How does a small helical protein grip a surface made mostly of loops, where aromatic rings lie among polar and charged groups? It has to cover the rings while offering partners to any polar atoms it takes away from water. That is the problem posed by this site on a DUF1566 domain-containing protein from Gammaproteobacteria. Every structure and binding effect described here is computed, and none is measured.

Target sequence: MPISIIRPRHLLGLVFISLGLAGCDFYATAPSCLDYFEPGDRSGFITDDNGLAKQTATDTLWYRCAAGQRFSGARCQGDPTKLDWDGAMAYAQEFAEKSGKAWRIANNEEMQSIQQSACQSPSVNPNVFKGIEVNNYWTSSETWSHDSLRCSTYLFQGTMYCRQARNTELPFLLVLDRKG

Starting minibinder, 94 residues: SDTEEVIEIIKEDIQFLKQVIKTTRIQIKVVKKEKKIAQDSGEKELARQLHKKEKILKLKLYYTKKPLKQKFKQLKDFKQKRREERIARGEPPD

Here is the predicted structure of the unmutated complex.
Amino acid sequence: MPISIIRPRHLLGLVFISLGLAGCDFYATAPSCLDYFEPGDRSGFITDDNGLAKQTATDTLWYRCAAGQRFSGARCQGDPTKLDWDGAMAYAQEFAEKSGKAWRIANNEEMQSIQQSACQSPSVNPNVFKGIEVNNYWTSSETWSHDSLRCSTYLFQGTMYCRQARNTELPFLLVLDRKG
Amino acid sequence: SDTEEVIEIIKEDIQFLKQVIKTTRIQIKVVKKEKKIAQDSGEKELARQLHKKEKILKLKLYYTKKPLKQKFKQLKDFKQKRREERIARGEPPD
């Protein structure tokens, strides 16, 4: 903002983030992504009204809601389905079969690619992914160390966590493989 | 054993989450004090920014407590799994 100190959140954001004060962790708090994005700002995605979002950097196709919710009226309706890892994998397979489309649970790399670095809580663009509950979300990635553990992403700040007990009931996000 | 290793992993992650909670509580106390000073000094925009930071830290605290509660449940479940495995091998359960 050209005018001044009258717009202090822009000034504070630049000054406090960059100053490196003693105990800088006390002041380096990212805003909520709900406040960070202007309405309609869908940066990095092309969305439709049927609940799909294409990620422009990778052409990855995302369902804009947590699995179990229905995209309607520019919102995600209903409660997310929360299942253990095996149940979530089975749900995605059934969803693919019923739709006739190659739906699956997002893997670690895909989940990381939608995380925001400048905002959090939830750590995704809320104009693209609607009404996302802050929680751990399963990924399809497996850990090599322990069969009882699987990977999730914590959507408070986008942390990948591969020490998640496999029997934990968590929500998850879906991607659609292109068929050409 | 694999169950024993997973129990130790869960315990480590509980300790980490407890530390995050402790640090976040301290940050909230500091921000609340700074907000009060700004309010008393008539620094209305600074007070507003500190209030936003306070709200974000309270959300961080809330969303750190939820995974911690999940970890305590997981620990209980894996300790029971360990007990059952030991009994199946003819060993003491604890």

Each round edits the incumbent, the best design so far, and is judged against it.

Does D2I+E45R+R48E+Q49F cost us anything in binding?

Result: Yes, predicted binding falls sharply, and no reliable pose emerges. Binder Asp2, in helix 1, only grazes target His146 and Ser148, and the three helix 2 positions have no steady contact. The old contacts do not explain so large a loss.

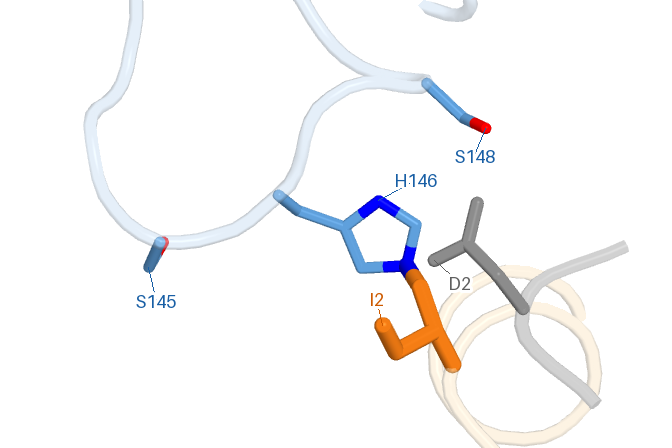
D2I near target Ser145, His146 and Ser148, with the old side chain gray, the new one orange and target residues blue. Throughout, dashed lines are the polar contacts of just the one model drawn; some don't hold up in repeat predictions, and the text doesn't count them.

Would V6A+R48F count as affinity-maturing?

Result: No, computed affinity erodes badly, leaving the pose uncertain. Binder Val6 rests against target His146 and Leu149, and alanine may be too small to cover them. Binder Arg48 has no steady contact, but its replacement could also contribute.

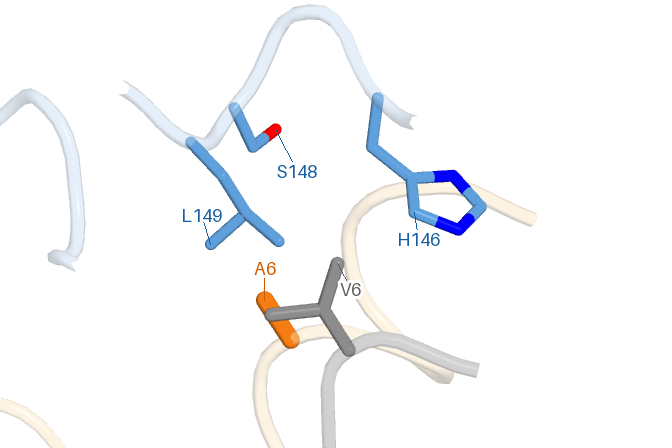
V6A beside target His146, Ser148 and Leu149.

Does E45I+I56V+T64I make this a better binder?

Result: Yes, it is predicted to, and it becomes the incumbent. In helix 2, shortening residue 56 moves its contact from target Thr29 to Ala30. Binder Ile45 makes no steady contact, and Ile64 skims target Tyr154 as threonine did. Binder Phe78 gains target Ala165, while binder Gln27 leaves target Phe26. No single edit clearly accounts for the gain.

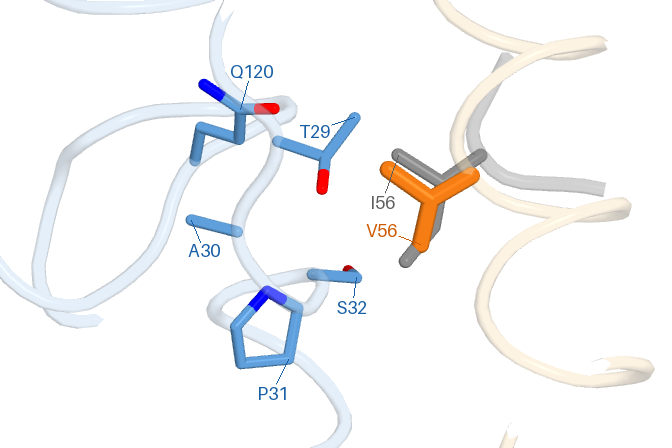
I56V near target Thr29, Ala30, Pro31 and Ser32.

If D2F+I64L were the only difference from the incumbent, would binding stay the same?

Result: No, modelled binding would drop steeply. Binder Asp2 brushes target His146, Asp147 and Ser148, whereas phenylalanine brushes only His146. Binder Leu64 remains marginal to target Tyr154. These small differences leave the size of the drop unexplained.

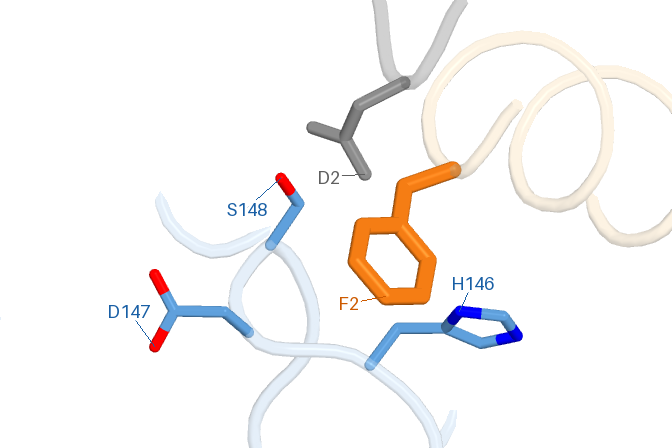
D2F beside target His146, Asp147 and Ser148.

Verdict on E12Y+D13Y+Q27M+K60E?

Result: Strongly detrimental in the prediction, with no dependable pose. Binder Glu12 and Asp13 form salt bridges with target Arg163, which neutral tyrosines cannot replace. K60E reverses the charge of a side chain that lies against target Phe156 and hydrogen-bonds to the target's Phe26 backbone. Either loss could matter, while binder Gln27 has little contact to lose.

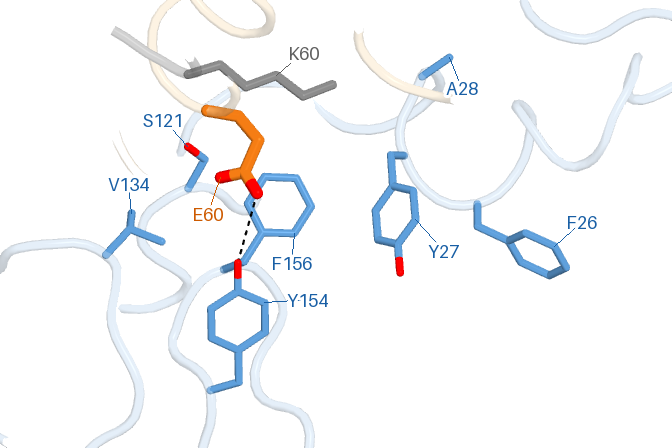
K60E among target residues including Phe26, Tyr154 and Phe156.

How does T23I+L59E+Y63H affect the thermodynamic favourability of binding?

Result: It is essentially unaffected in the model, so the incumbent stays. Binder His63 keeps tyrosine's packing on target Val134 and Phe156 and its backbone hydrogen bond to Tyr154, suggesting that a smaller ring can serve. Binder Ile23 meets target Tyr27 as threonine did. Binder Glu59 adds a hydrogen bond to target Ser121 without net benefit.

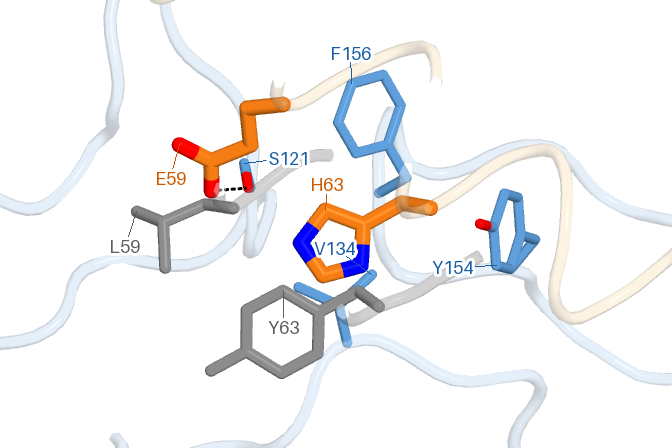
Y63H and L59E with target Ser121, Val134, Tyr154 and Phe156.

Is there a binding cost to E5P+K60Y+K71Y+Q74Y?

Result: Yes, a heavy predicted one, and the binder cannot be reliably placed. Proline may distort helix 1 where Glu5 meets target His146. Binder Lys71 hydrogen-bonds to target Tyr161, Gln164 and the Arg163 backbone, and binder Gln74 to target Gln164 and Thr168. Bulky tyrosines there and at 60 probably cannot reproduce the fit of flexible polar side chains.

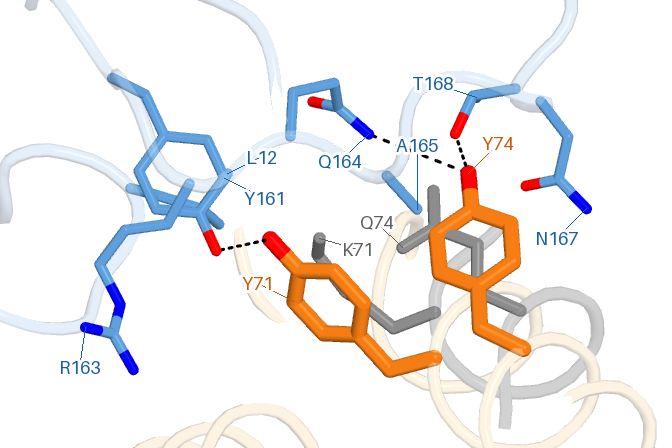
K71Y and Q74Y near target Tyr161, Arg163, Gln164 and Thr168.

Would F16R+T23Q mature affinity?

Result: No, predicted affinity erodes. In helix 1, Phe16 lies against target Phe26, whereas arginine puts a positive charge near target Arg163, where repulsion is likely. Binder Gln23 also loses threonine's contact with target Tyr27.

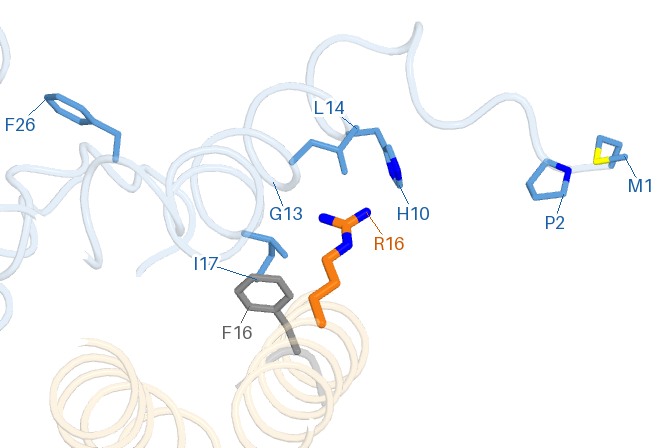
F16R with target residues including Leu14, Ile17 and Phe26.

Does V56I+L59N give a better binder?

Result: Yes, by the computation, and it takes over as incumbent. Restored binder Ile56 returns from target Ala30 to Thr29. Binder Asn59 hydrogen-bonds to target Ser121, which leucine only grazed, and binder Gln70 now meets target Thr168. Glu59 also bonded to Ser121 without an overall gain, so that bond alone may not be the reason.

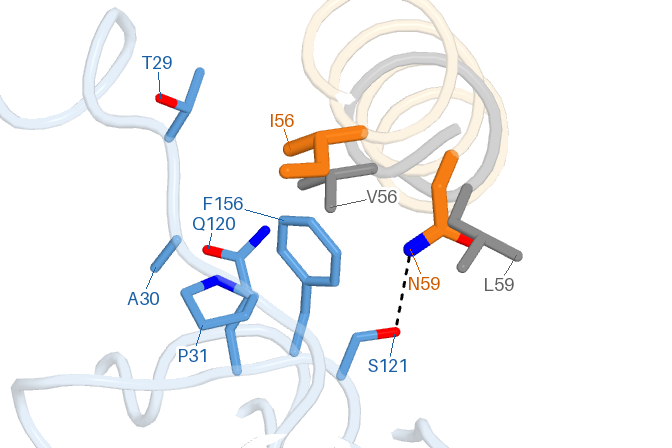
V56I and L59N near target Thr29, Ala30, Ser121 and Phe156.

With D2E+I26L+P92S as the only difference, would binding remain the same?

Result: Yes, it is expected to stay about level, and the incumbent stands. Binder Glu2 keeps aspartate's hydrogen bond to target Ser148 and also reaches His146 and the Asp147 and Ser148 backbone, with no evident reward. Binder positions 26 and 92 have no steady contact before or after.

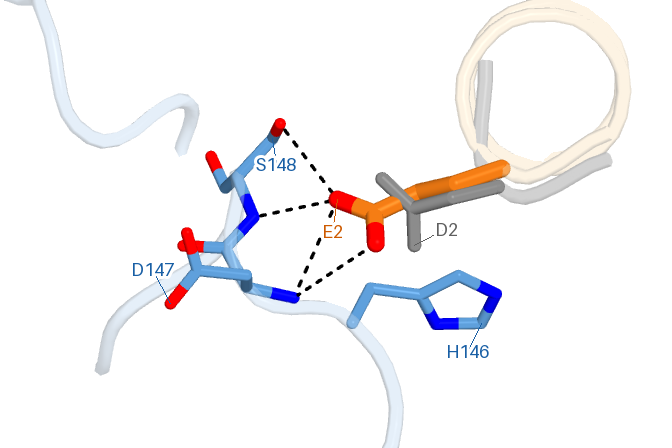
D2E beside target His146, Asp147 and Ser148.

Verdict on D2V+I56F+K60T+Q70L?

Result: Highly detrimental as modelled, with no trustworthy pose. Binder Val2 cannot make aspartate's side-chain bond to target Ser148, Phe56 may crowd target Thr29, and Thr60 lacks lysine's reach toward target Phe26 and Phe156. Binder Gln70, against target Thr168, changes too, so the blame cannot be divided.

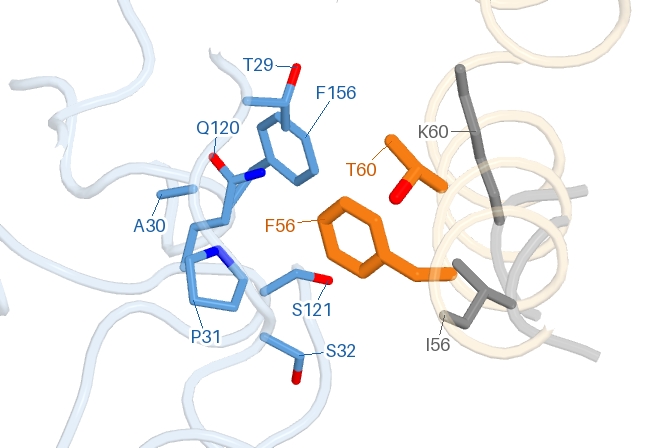
I56F and K60T near target Thr29, Pro31 and Phe156.

What does L57Y+Q74R do to the favourability of binding?

Result: It goes far down in the prediction. Binder Leu57 touches target Thr29, and binder Gln74 engages target Gln164, Ala165 and Thr168, but neither larger replacement holds a contact. The pose shifts, costing helix 1 its packing on target Phe26 and Tyr161. The added bulk may not fit.

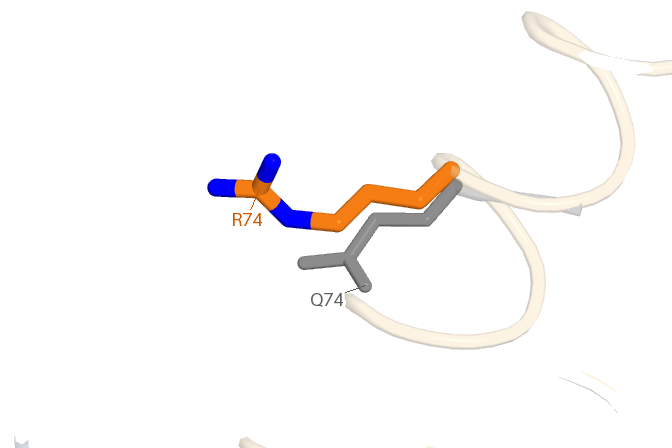
Q74R, with the old binder laid onto the new pose.

Does I56E+Q70R+F78Y cost any binding?

Result: Yes, predicted binding is lost, despite new hydrogen bonds from binder Glu56 to target Thr29 and from binder Arg70 to target Asn135 and Asn136. Binder residue 78 trades target Ser148 for Ala165, binder Gln74 loses target Gln164 and Ala165, and binder Val6 loses target His146. The new bonds may not repay these losses and the cost of drawing charges out of water.

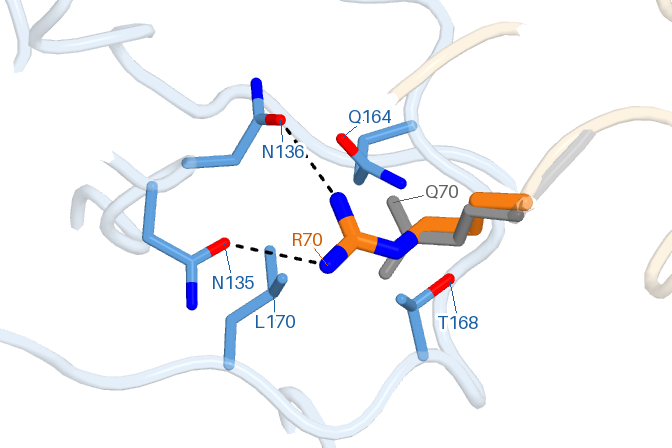
Q70R near target Asn135, Asn136, Gln164 and Thr168.

Is V6P+Q70M+F78H affinity-maturing?

Result: No, modelled affinity erodes severely. The binder takes a different pose, and positions 6, 70 and 78 lose their hold on target His146, Leu149, Thr168 and Ser148. Proline disrupting helix 1 is one plausible cause.

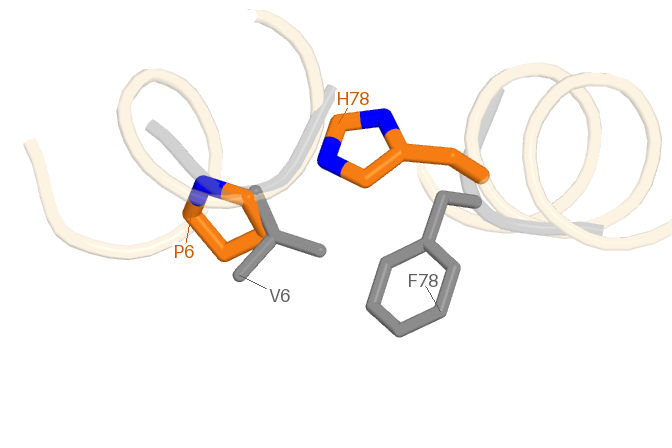
V6P and F78H, with the old binder laid onto the new pose.

Is the binder better with D13E+Q27W+Q70R+F78N?

Result: No, it is predicted to be much worse, and its placement is uncertain. Binder Glu13 keeps the charge, but its extra length may spoil aspartate's fit to target Tyr161 and Arg163. Tryptophan adds bulk near target Tyr27, and the other edits alter residues touching target Thr168 and Ser148.

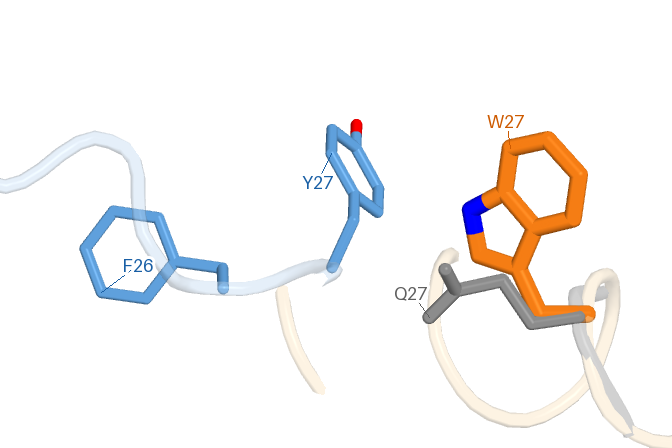
Q27W near target Phe26 and Tyr27, with the variant laid onto the earlier pose.

If only I26L+N59L+P67N+Q74N changed, would binding hold level?

Result: No, computed binding would increase, making this the incumbent. Binder Asn67 exchanges proline's packing on target Tyr154 for a hydrogen bond to Asn136, and may let helix 2 relax. Binder Asn74 keeps target Ala165 and Thr168 but releases Gln164, while restored Leu59 gives up target Ser121.

The pose shifts. Binder Leu26 and Gln27 replace Phe16 and Val20 against target Phe26, binder Thr23 leaves target Tyr27, and binder Lys53 bonds to that tyrosine's backbone. Leu26 made no steady contact earlier, so its role probably depends on this shift.

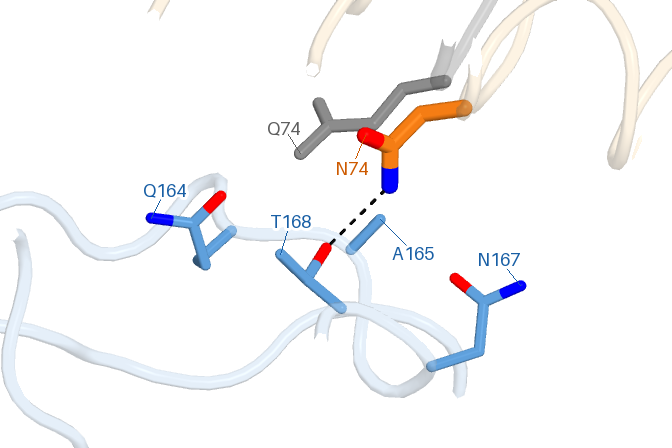
Q74N beside target Gln164, Ala165, Asn167 and Thr168.

Verdict on V30A+E34L?

Result: Neutral in the prediction, so neither edit is kept. In the current pose, binder Val30 only skims target Tyr27 and Glu34 has no steady partner. Neither replacement makes contact, so little seems to be at stake at this end of helix 1.

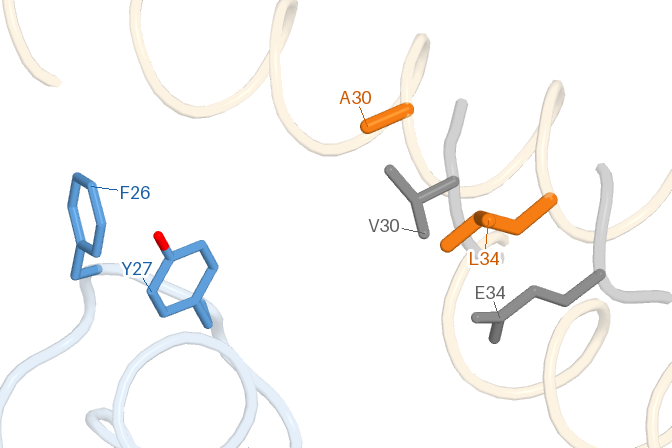
V30A and E34L near target Phe26 and Tyr27.

How does binding favourability respond to E5V+K60D+K66G+F78V?

Result: It falls greatly in the model, and no credible pose remains. Binder Val5 cannot make glutamate's hydrogen bond to target His146. Binder Asp60 and Val78 offer less surface to target Phe156 and to Ser148 and Ala165, respectively. Binder Lys66 has no steady contact, but glycine may loosen helix 2.

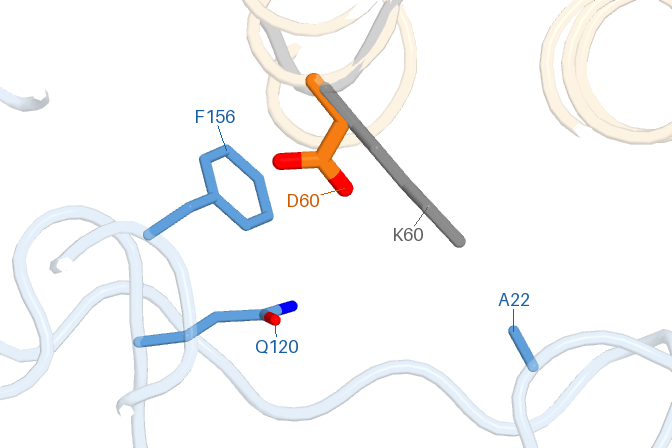
K60D near target Gln120 and Phe156, with the variant laid onto the earlier pose.

The best design comes from round 16 and differs from the start by I26L+E45I+T64I+P67N+Q74N. It is predicted to bind far better than the start, with a confidently modelled interface.

Final sequence: SDTEEVIEIIKEDIQFLKQVIKTTRLQIKVVKKEKKIAQDSGEKILARQLHKKEKILKLKLYYIKKNLKQKFKNLKDFKQKRREERIARGEPPD

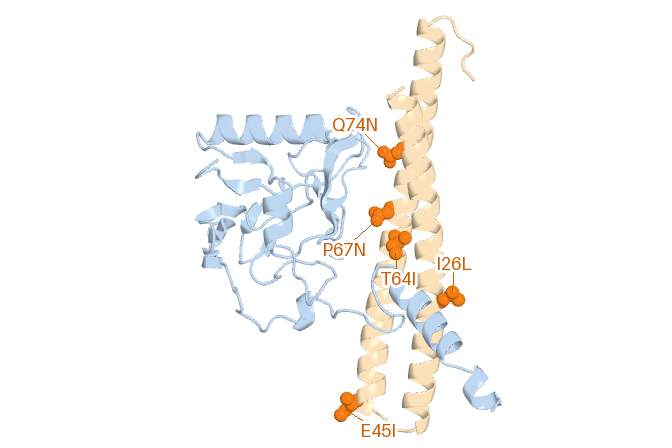
The final complex, with the target pale blue, the binder pale orange and side chains that differ from the start as orange spheres.

What does this target want from a binder?

On helix 1, the predictions favor acidic Glu12 and Asp13 facing target Arg163, with Ile9 packed against it and Asp13 also bonding to target Tyr161. The target's His146 to Leu149 stretch suits an acid at binder position 2, polar Glu5 and nonpolar Val6. Binder Leu26 and Gln27 cover target Phe26.

On helix 2, they favor a branched nonpolar residue at 56 near target Thr29, long Lys60 against target Phe156, and a ring at 63 over target Val134 and Phe156. Further along, binder Asn67, Lys71 and Asn74 supply hydrogen bonds to target Asn136, Tyr161, Gln164 and Thr168, with binder Gln70 against Thr168 and Phe78 covering target Ser148 and Ala165.

The predictions argue against proline early in helix 1, positive charge at binder position 16, bulky residues at 74, and replacing binder Asp13, Lys60 or Phe78. These edits all came in combinations, so each warning is an inference. Extra hydrogen bonds alone do not ensure better predicted binding.